# Mutating a minibinder against a bacterial methyltransferase

The target is a bacterial methylated-DNA--protein-cysteine methyltransferase.

Target sequence: MRFADKVRRVVSRIPKGKTMTYKEVAARAGNPKAARAVGAIMRANRDPKTVPCHRVVRSDGALGGYSRGGKAVKKRLLTKEGALR

Starting binder: GEEEEEEELNLSDRTLIRLIIINLYIMRSSKNPEIADEAANKFIEYYTQLVERKGQDKADELLEIAEKIADKLA

The two are predicted to dock like this:
Amino acid sequence: MRFADKVRRVVSRIPKGKTMTYKEVAARAGNPKAARAVGAIMRANRDPKTVPCHRVVRSDGALGGYSRGGKAVKKRLLTKEGALR
Amino acid sequence: GEEEEEEELNLSDRTLIRLIIINLYIMRSSKNPEIADEAANKFIEYYTQLVERKGQDKADELLEIAEKIADKLA
């Protein structure tokens, strides 16, 4: 299975109300040093229902980007899901 | 000093960065999912080579720049 497919699989398993860091996704996908590459794959994601990329955040606590409306939309989705206060 | 070495990229490094930019653009903009998936795999291959050549920190700096360039092409 190719790395990008492994990334999508890892992200698809993040439950509503939970998050995972780009670094943790990279490690679970088999390349722990590829956190920024995970970010690039998430930005190209075309199926947010199956692959909820808004649930992937930075390890420093920042949200990171979100191609489907930016940080504001990402924050609102995570808050609605109970992952943020 | 070290600033001069960090600012200069050889031709092979520039080629990798250009290939990364092109594939980032294709994976984000292509309407054909097979072409987009192929570009994602090529991006990973070239990014991995850039990490091997320049180290993780420098490769990630260059990737951030490449992503900004790819954004402007879209």

All structures here, and the binding outcomes drawn from them, are computed rather than measured.

## Design 1: Ile44→Arg and Gln56→Ser

The starting binder is the first incumbent, or best design so far. Its Ile44, in helix 2, rests on target Phe3, while Gln56, in helix 3, lies against target Lys33 and hydrogen-bonds to its backbone. Ile44→Arg with Gln56→Ser leaves the predicted hold far looser. No reliable pose emerges. Putting charge beside a phenyl ring or shortening the hydrogen-bonding side chain could be responsible.

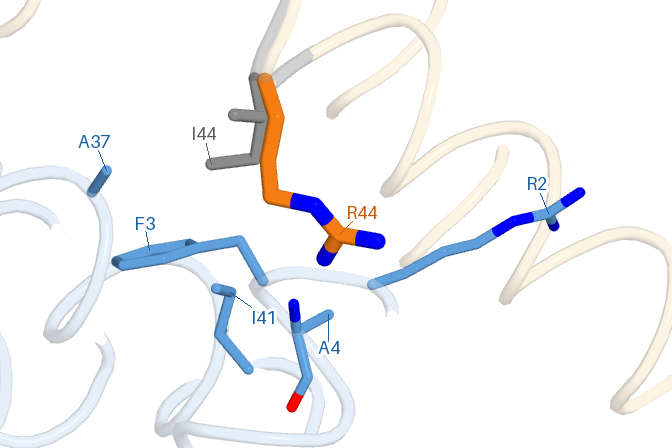
Ile44→Arg, laid onto the earlier pose near target Arg2, Phe3, Ala4, Ala37 and Ile41, with the old side chain gray, the new orange and target residues blue. Dashes in these pictures mark polar contacts in a single prediction; only those that persist from model to model count as bonds in the text.

## Design 2: Phe43→His and Leu63→Phe

Binder Phe43, in helix 2, covers target Ala37 and Ala40; Leu63, in helix 3, meets target Arg36. The pair of mutations seems unfavorable to predicted binding. His43 keeps only target Ala37, while Phe63 adds target Ala40. New hydrogen bonds elsewhere do not compensate, perhaps because polar histidine suits the alanine patch poorly or the larger Phe63 fits badly.

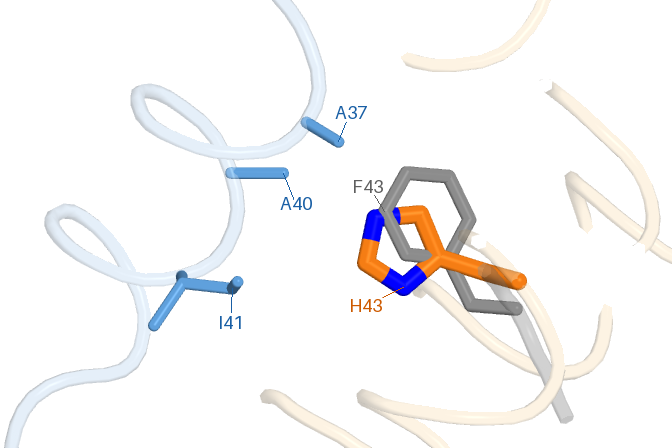
Phe43→His beside target Ala37, Ala40 and Ile41.

## Design 3: Arg28→His and Thr48→Asp

Binder Arg28, in helix 1, sits near target Arg43 and makes a backbone hydrogen bond to target Arg46. Thr48, in helix 2, has no steady partner. In the model, these mutations render the binder much less sticky. It finds no dependable pose, so contacts cannot assign the blame.

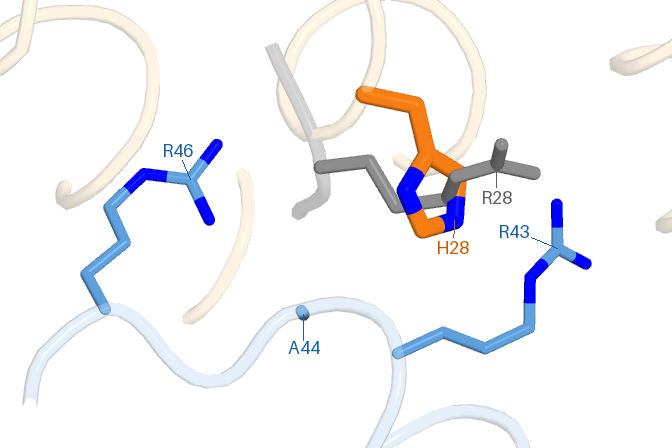
Arg28→His with target Arg43, Ala44 and Arg46.

## Design 4: Arg28→Glu

Binder Arg28 shares the positive charge of nearby target Arg43, and glutamate reverses that charge. The mutation leaves the computed hold looser than the incumbent's, with no trustworthy pose. Arginine may contribute something, such as its long aliphatic stem, that outweighs the repulsion.

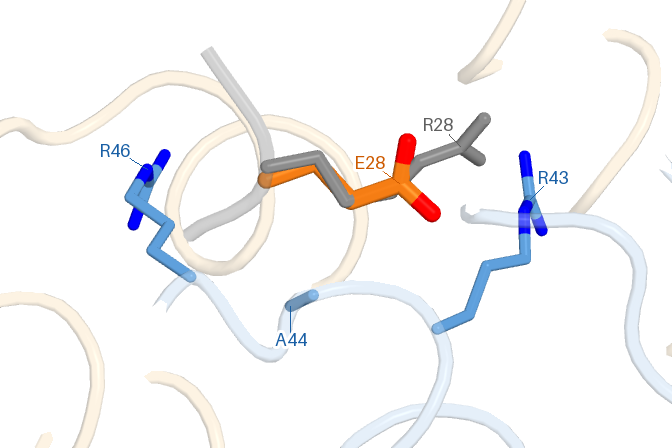
Arg28→Glu with target Arg43, Ala44 and Arg46.

## Design 5: Gly1→Ser and Arg14→Glu

Neither Gly1, at the binder's tip, nor Arg14, in helix 1, touches the target consistently. The mutations seem inconsequential for predicted binding, and the incumbent stays. Ser1 and Glu14 also lack partners, which probably explains why even a charge reversal is tolerated.

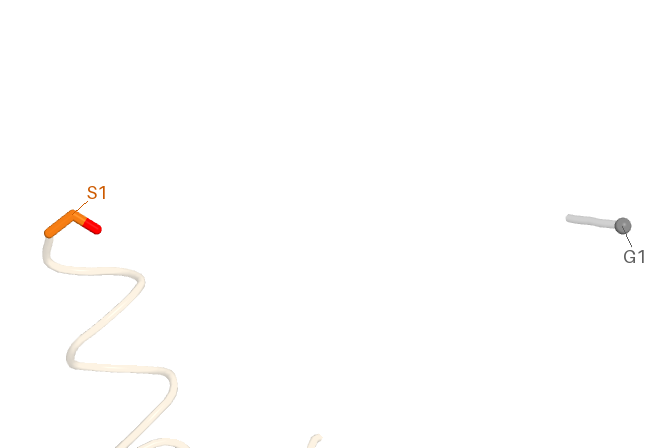
Gly1→Ser, with the old binder laid onto the new pose and no target residue close enough to draw.

## Design 6: Leu24→Phe

Binder Leu24, in helix 1, only grazes target Ala40. Phenylalanine renders the modelled binder far less sticky, and no convincing complex forms. A light contact need not mean spare room: the rigid ring may crowd the target or disturb the binder's own helices.

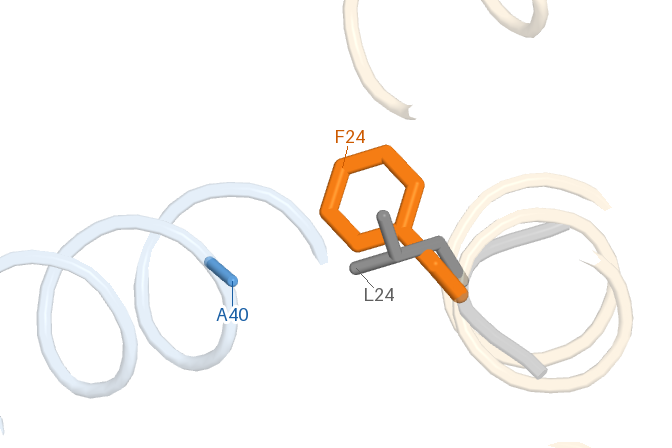
Leu24→Phe beside target Ala40.

## Design 7: Asp60→Glu

Binder Asp60, in helix 3, lies against target Arg36. Glutamate, with the same charge and one more methylene, leaves the predicted hold looser. Glu60 meets the same arginine, so the contacts do not explain the loss.

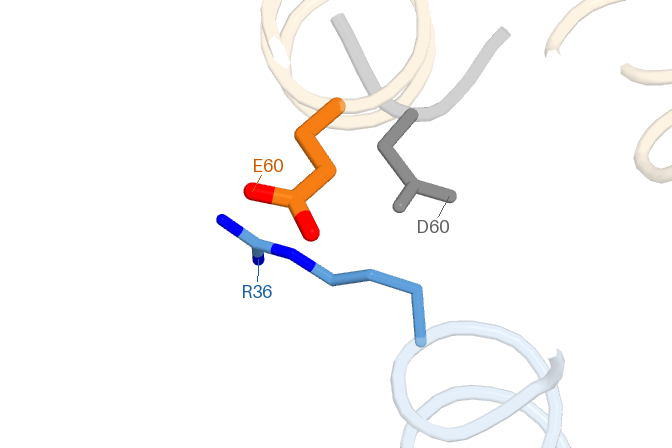
Asp60→Glu beside target Arg36.

## Design 8: Ala36→Arg and Ile44→Ala

In binder helix 2, Ala36 has no regular partner and Ile44 touches target Phe3. Together, the mutations appear favorable to predicted binding, and this design becomes the incumbent.

Binder Arg36 lies along target Arg46 despite their like charges, and binder Ala44 still reaches Phe3. Binder Asn41 gains a hydrogen bond to the target's Ala4 backbone, and Thr48 gains one to target Asn31. The arginine may extend the interface, or the alanine may let the helix settle closer; neither is tested alone.

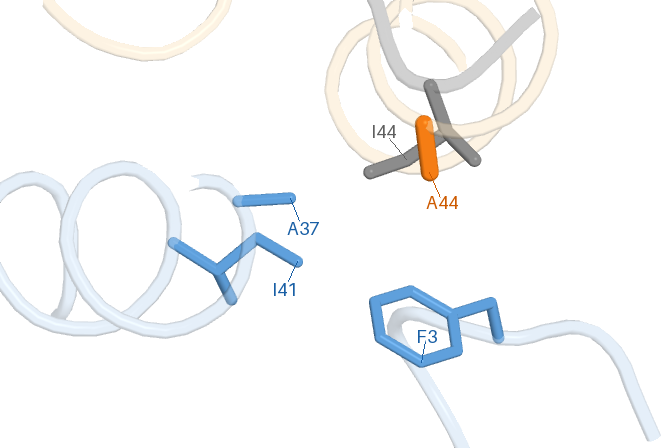
Ile44→Ala with target Phe3, Ala37 and Ile41.

## Design 9: Glu45→Ile

The incumbent's Glu45, in helix 2, forms a salt bridge with target Arg2. In the prediction, isoleucine renders the binder less sticky. Ile45 makes no lasting contact. The lost bridge may contribute, but so may isoleucine's β-branch, which is somewhat awkward in a helix.

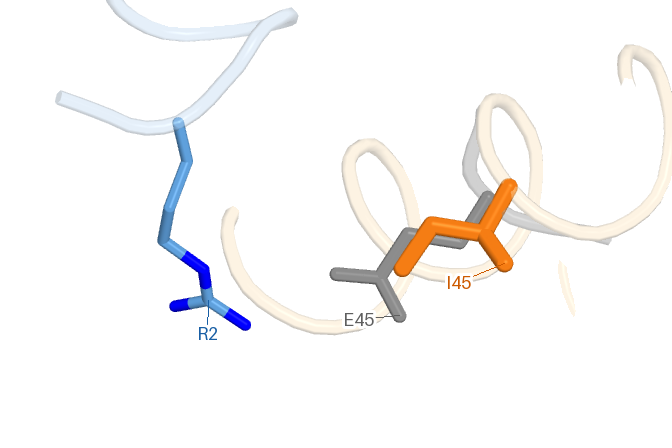
Glu45→Ile near target Arg2.

## Design 10: Glu38→Asp and Glu64→Asp

Binder Glu38, in helix 2, pairs with target Arg2; Glu64, in helix 3, has no steady contact in this incumbent. Shortening both leaves the predicted hold about as it was, and neither mutation is kept. Asp38 retains its bridge and Asp64 forms one with target Arg36, while binder Gln56 stops packing against target Lys33. These changes may offset each other.

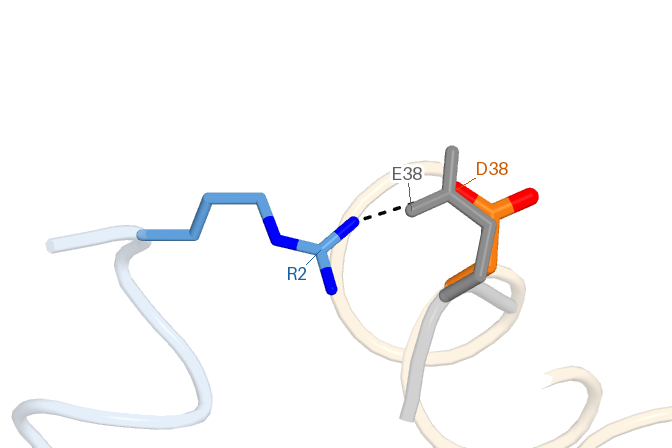
Glu38→Asp beside target Arg2.

## Design 11: Arg36→Met and Leu63→Phe

Binder Arg36 touches target Arg46, and binder Leu63 touches the target's own Arg36. These mutations seem strongly unfavorable to computed binding. Both new residues keep those partners, and Met36 adds target Ala44, but binder Tyr47 and Gln56 lose their packing against target Ala37 and Lys33, respectively. Phe63, shared with design 2, may displace the helices, although its effect is not isolated.

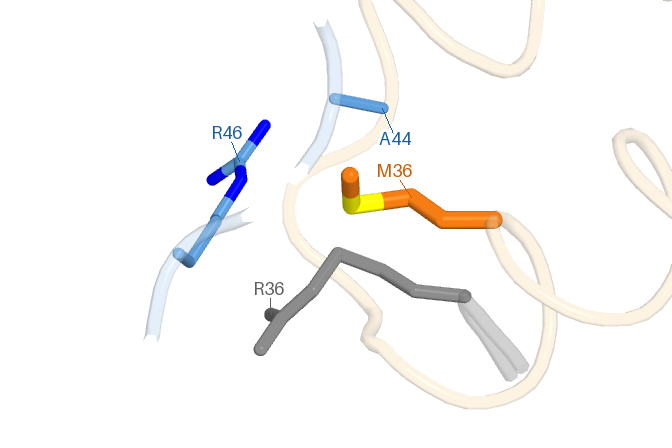
Binder Arg36→Met with target Ala44 and Arg46.

## Design 12: Asp37→Asn and Asn41→Ser

In helix 2, binder Asp37 forms a salt bridge with target Arg8, close to target Asp5. Binder Asn41 contacts target Arg2 and Ala4, hydrogen-bonding to the latter's backbone. The mutations render the modelled binder far less sticky. Asn37 still touches Arg8, but a neutral hydrogen bond replaces the bridge, and the shorter Ser41 loses Ala4. Either loss could loosen this end of the helix.

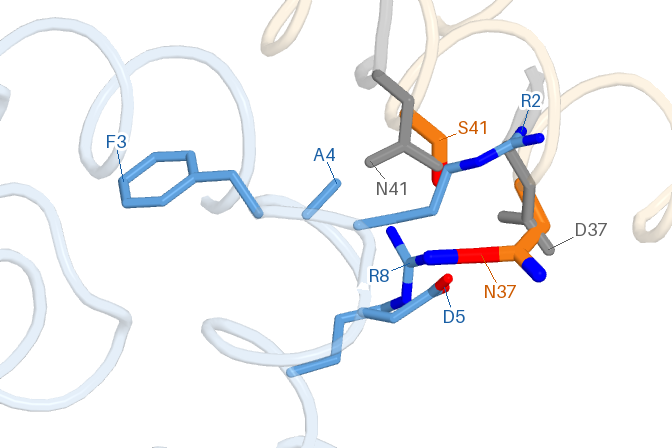
Asn41→Ser and Asp37→Asn with target Arg2, Phe3, Ala4, Asp5 and Arg8.

## Design 13: Leu63→Trp

Binder Leu63 offers target Arg36 a compact nonpolar surface. Tryptophan leaves the expected hold far looser. Trp63 still meets that arginine and some contacts appear elsewhere, but binder Tyr47 loses target Ala34 and Ala37, and binder Arg28 loses its backbone bond to target Arg46. Bulk here probably shifts the whole binder, consistent with both Phe63 designs.

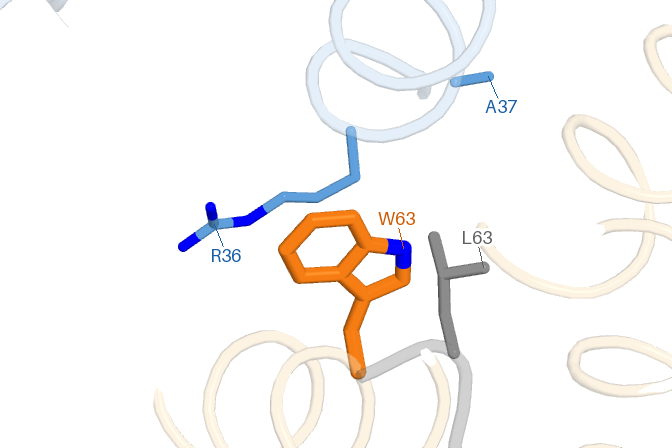
Leu63→Trp with target Arg36 and Ala37.

## Design 14: Arg36→Tyr and Tyr47→Arg

In helix 2, binder Arg36 lies against target Arg46 and Tyr47 covers target Ala34 and Ala37. The combination seems highly unfavorable to predicted binding. No credible pose remains. Trading a ring for a charge over the alanines is a plausible cause, though Tyr36 may share responsibility.

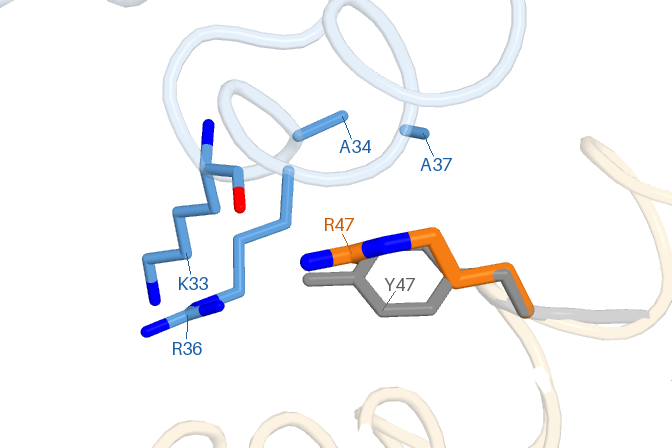
Tyr47→Arg, laid onto the earlier pose, with target Lys33, Ala34, Arg36 and Ala37.

## Design 15: Glu45→Leu and Thr48→Asn

Binder Glu45 pairs with target Arg2, and Thr48 hydrogen-bonds to target Asn31. In the model, the mutations render the binder about as sticky as before, so the incumbent stands. Asn48 keeps the hydrogen bond, while Leu45 loses the bridge. That bridge thus looks dispensable, and leucine may suit the helix better than isoleucine does, although compensation by Asn48 is possible.

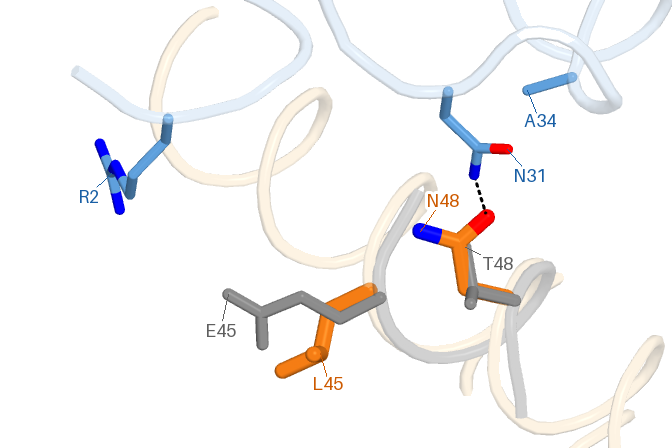
Thr48→Asn and Glu45→Leu with target Arg2, Asn31 and Ala34.

## Design 16: Val51→Ile and Glu67→Met

Binder Val51, in helix 2, lacks a steady contact, and Glu67, in helix 3, forms a salt bridge with target Arg43. The mutations leave the predicted hold tighter, and both enter the incumbent. Ile51 reaches target Lys33, Met67 lies against Arg43, and binder Arg28 shifts its packing from target Arg43 to target Ala44. Lysine and arginine have hydrocarbon stems, so either new residue may help through nonpolar contact.

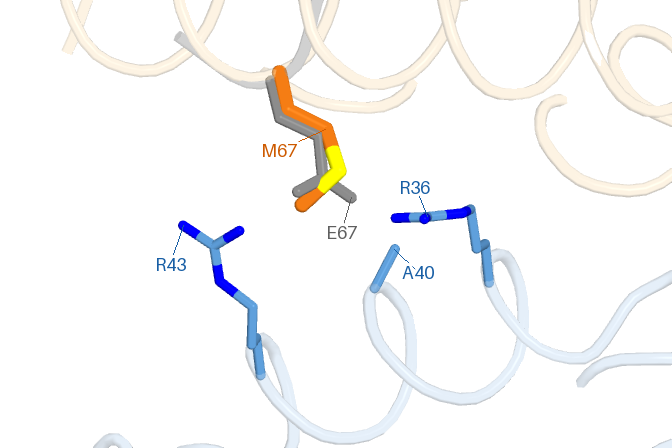
Glu67→Met with target Arg36, Ala40 and Arg43.

## Design 17: Glu64→Asp

In the new incumbent, Glu64 forms a salt bridge with target Arg36. Aspartate seems inconsequential for computed binding and is not retained. The bridge persists, presumably because the flexible arginine accommodates either length of acid.

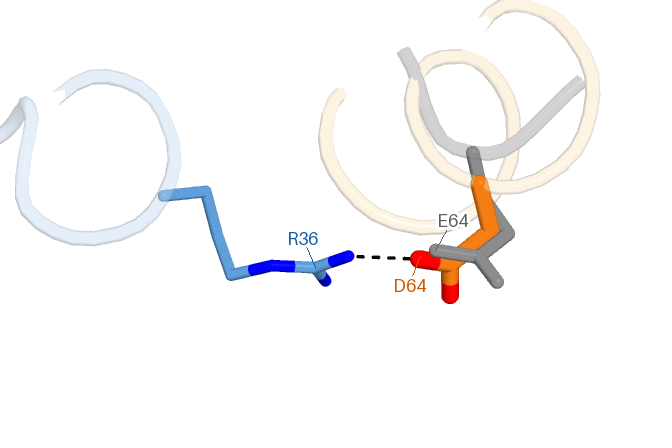
Glu64→Asp beside target Arg36.

## Design 18: Thr48→Asn

Binder Thr48 still hydrogen-bonds to target Asn31. Asparagine alone renders the modelled binder neither noticeably more nor less sticky, and threonine stays. Asn48 preserves the bond, and binder Asn41 gains one to target Asp5. Either neutral polar residue apparently serves.

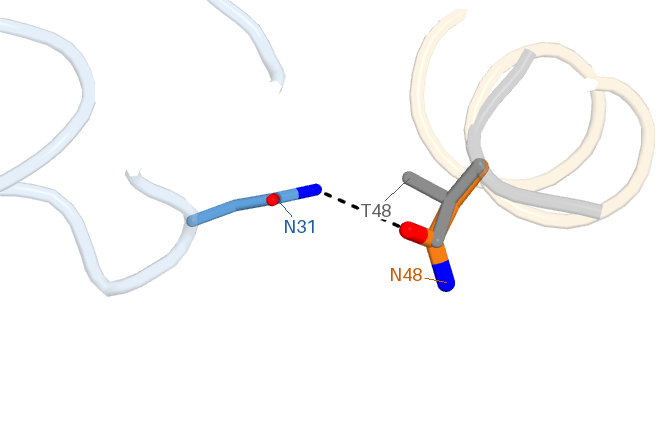
Thr48→Asn beside target Asn31.

## Design 19: Asp60→Gln

Binder Asp60 now both rests against target Arg36 and forms a salt bridge with it. Glutamine leaves the predicted hold tighter and is kept. Gln60 retains the packing without the bridge. Binder Asn41 gains a hydrogen bond to target Asp5, Phe43 reaches target Ile41, and Ile51 reaches target Ala34, while binder Asp37 no longer sits close to Asp5.

Since similarly sized glutamate fares worse in an earlier incumbent, neutrality may matter more than length, perhaps by letting the binder settle differently.

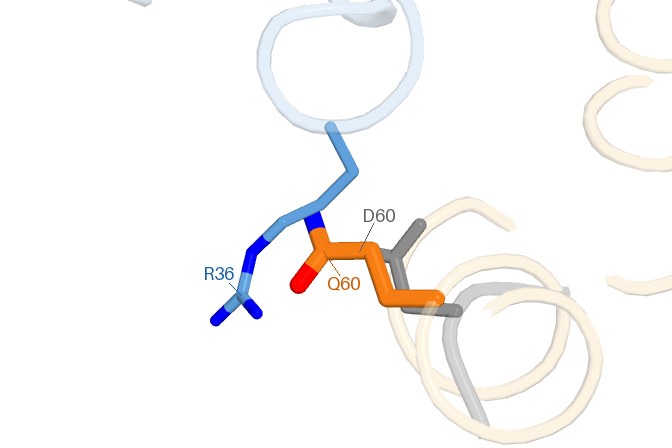
Asp60→Gln beside target Arg36.

## The resulting binder

Design 19 is the best overall, with far better predicted binding than the start. It carries Ala36→Arg, Ile44→Ala, Val51→Ile, Asp60→Gln and Glu67→Met.

Final binder: GEEEEEEELNLSDRTLIRLIIINLYIMRSSKNPEIRDEAANKFAEYYTQLIERKGQDKAQELLEIAMKIADKLA

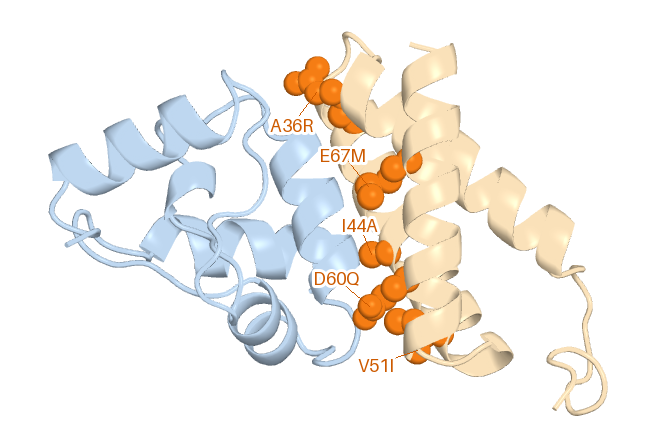
The final complex, with the target pale blue, the binder pale orange and side chains that differ from the start as orange spheres.

## What this target wants from a binder

The predictions favor a closely fitted nonpolar center. Binder Met27, Phe43, Tyr47 and Met67 cover the target's Ala34, Ala37, Ala40, Ile41 and Ala44. A small residue at binder position 44 suffices against target Phe3, and Ile51 meets target Lys33 and Ala34. The gains involving binder positions 36 and 44, and 51 and 67, belong to pairs of mutations.

Around this center, the favored design places acids at 37, 38, 64 and 71, facing target Arg8, Arg2, Arg36 and Arg43, respectively. Binder Asn41, Gln56 and either threonine or asparagine at 48 supply hydrogen bonds. Charge matching alone is a poor guide, however: the models prefer neutral glutamine at 60 and accept binder arginines at 28 and 36 beside target arginines.

The predictions argue against aromatic bulk at binder positions 24 and 63, glutamate at 28 or 60, and isoleucine at 45. With less certainty, because the mutations come in pairs, they also discourage giving up Asp37 and Asn41, or putting histidine at 43 or arginine at 44 or 47, where the binder faces the target's nonpolar surface.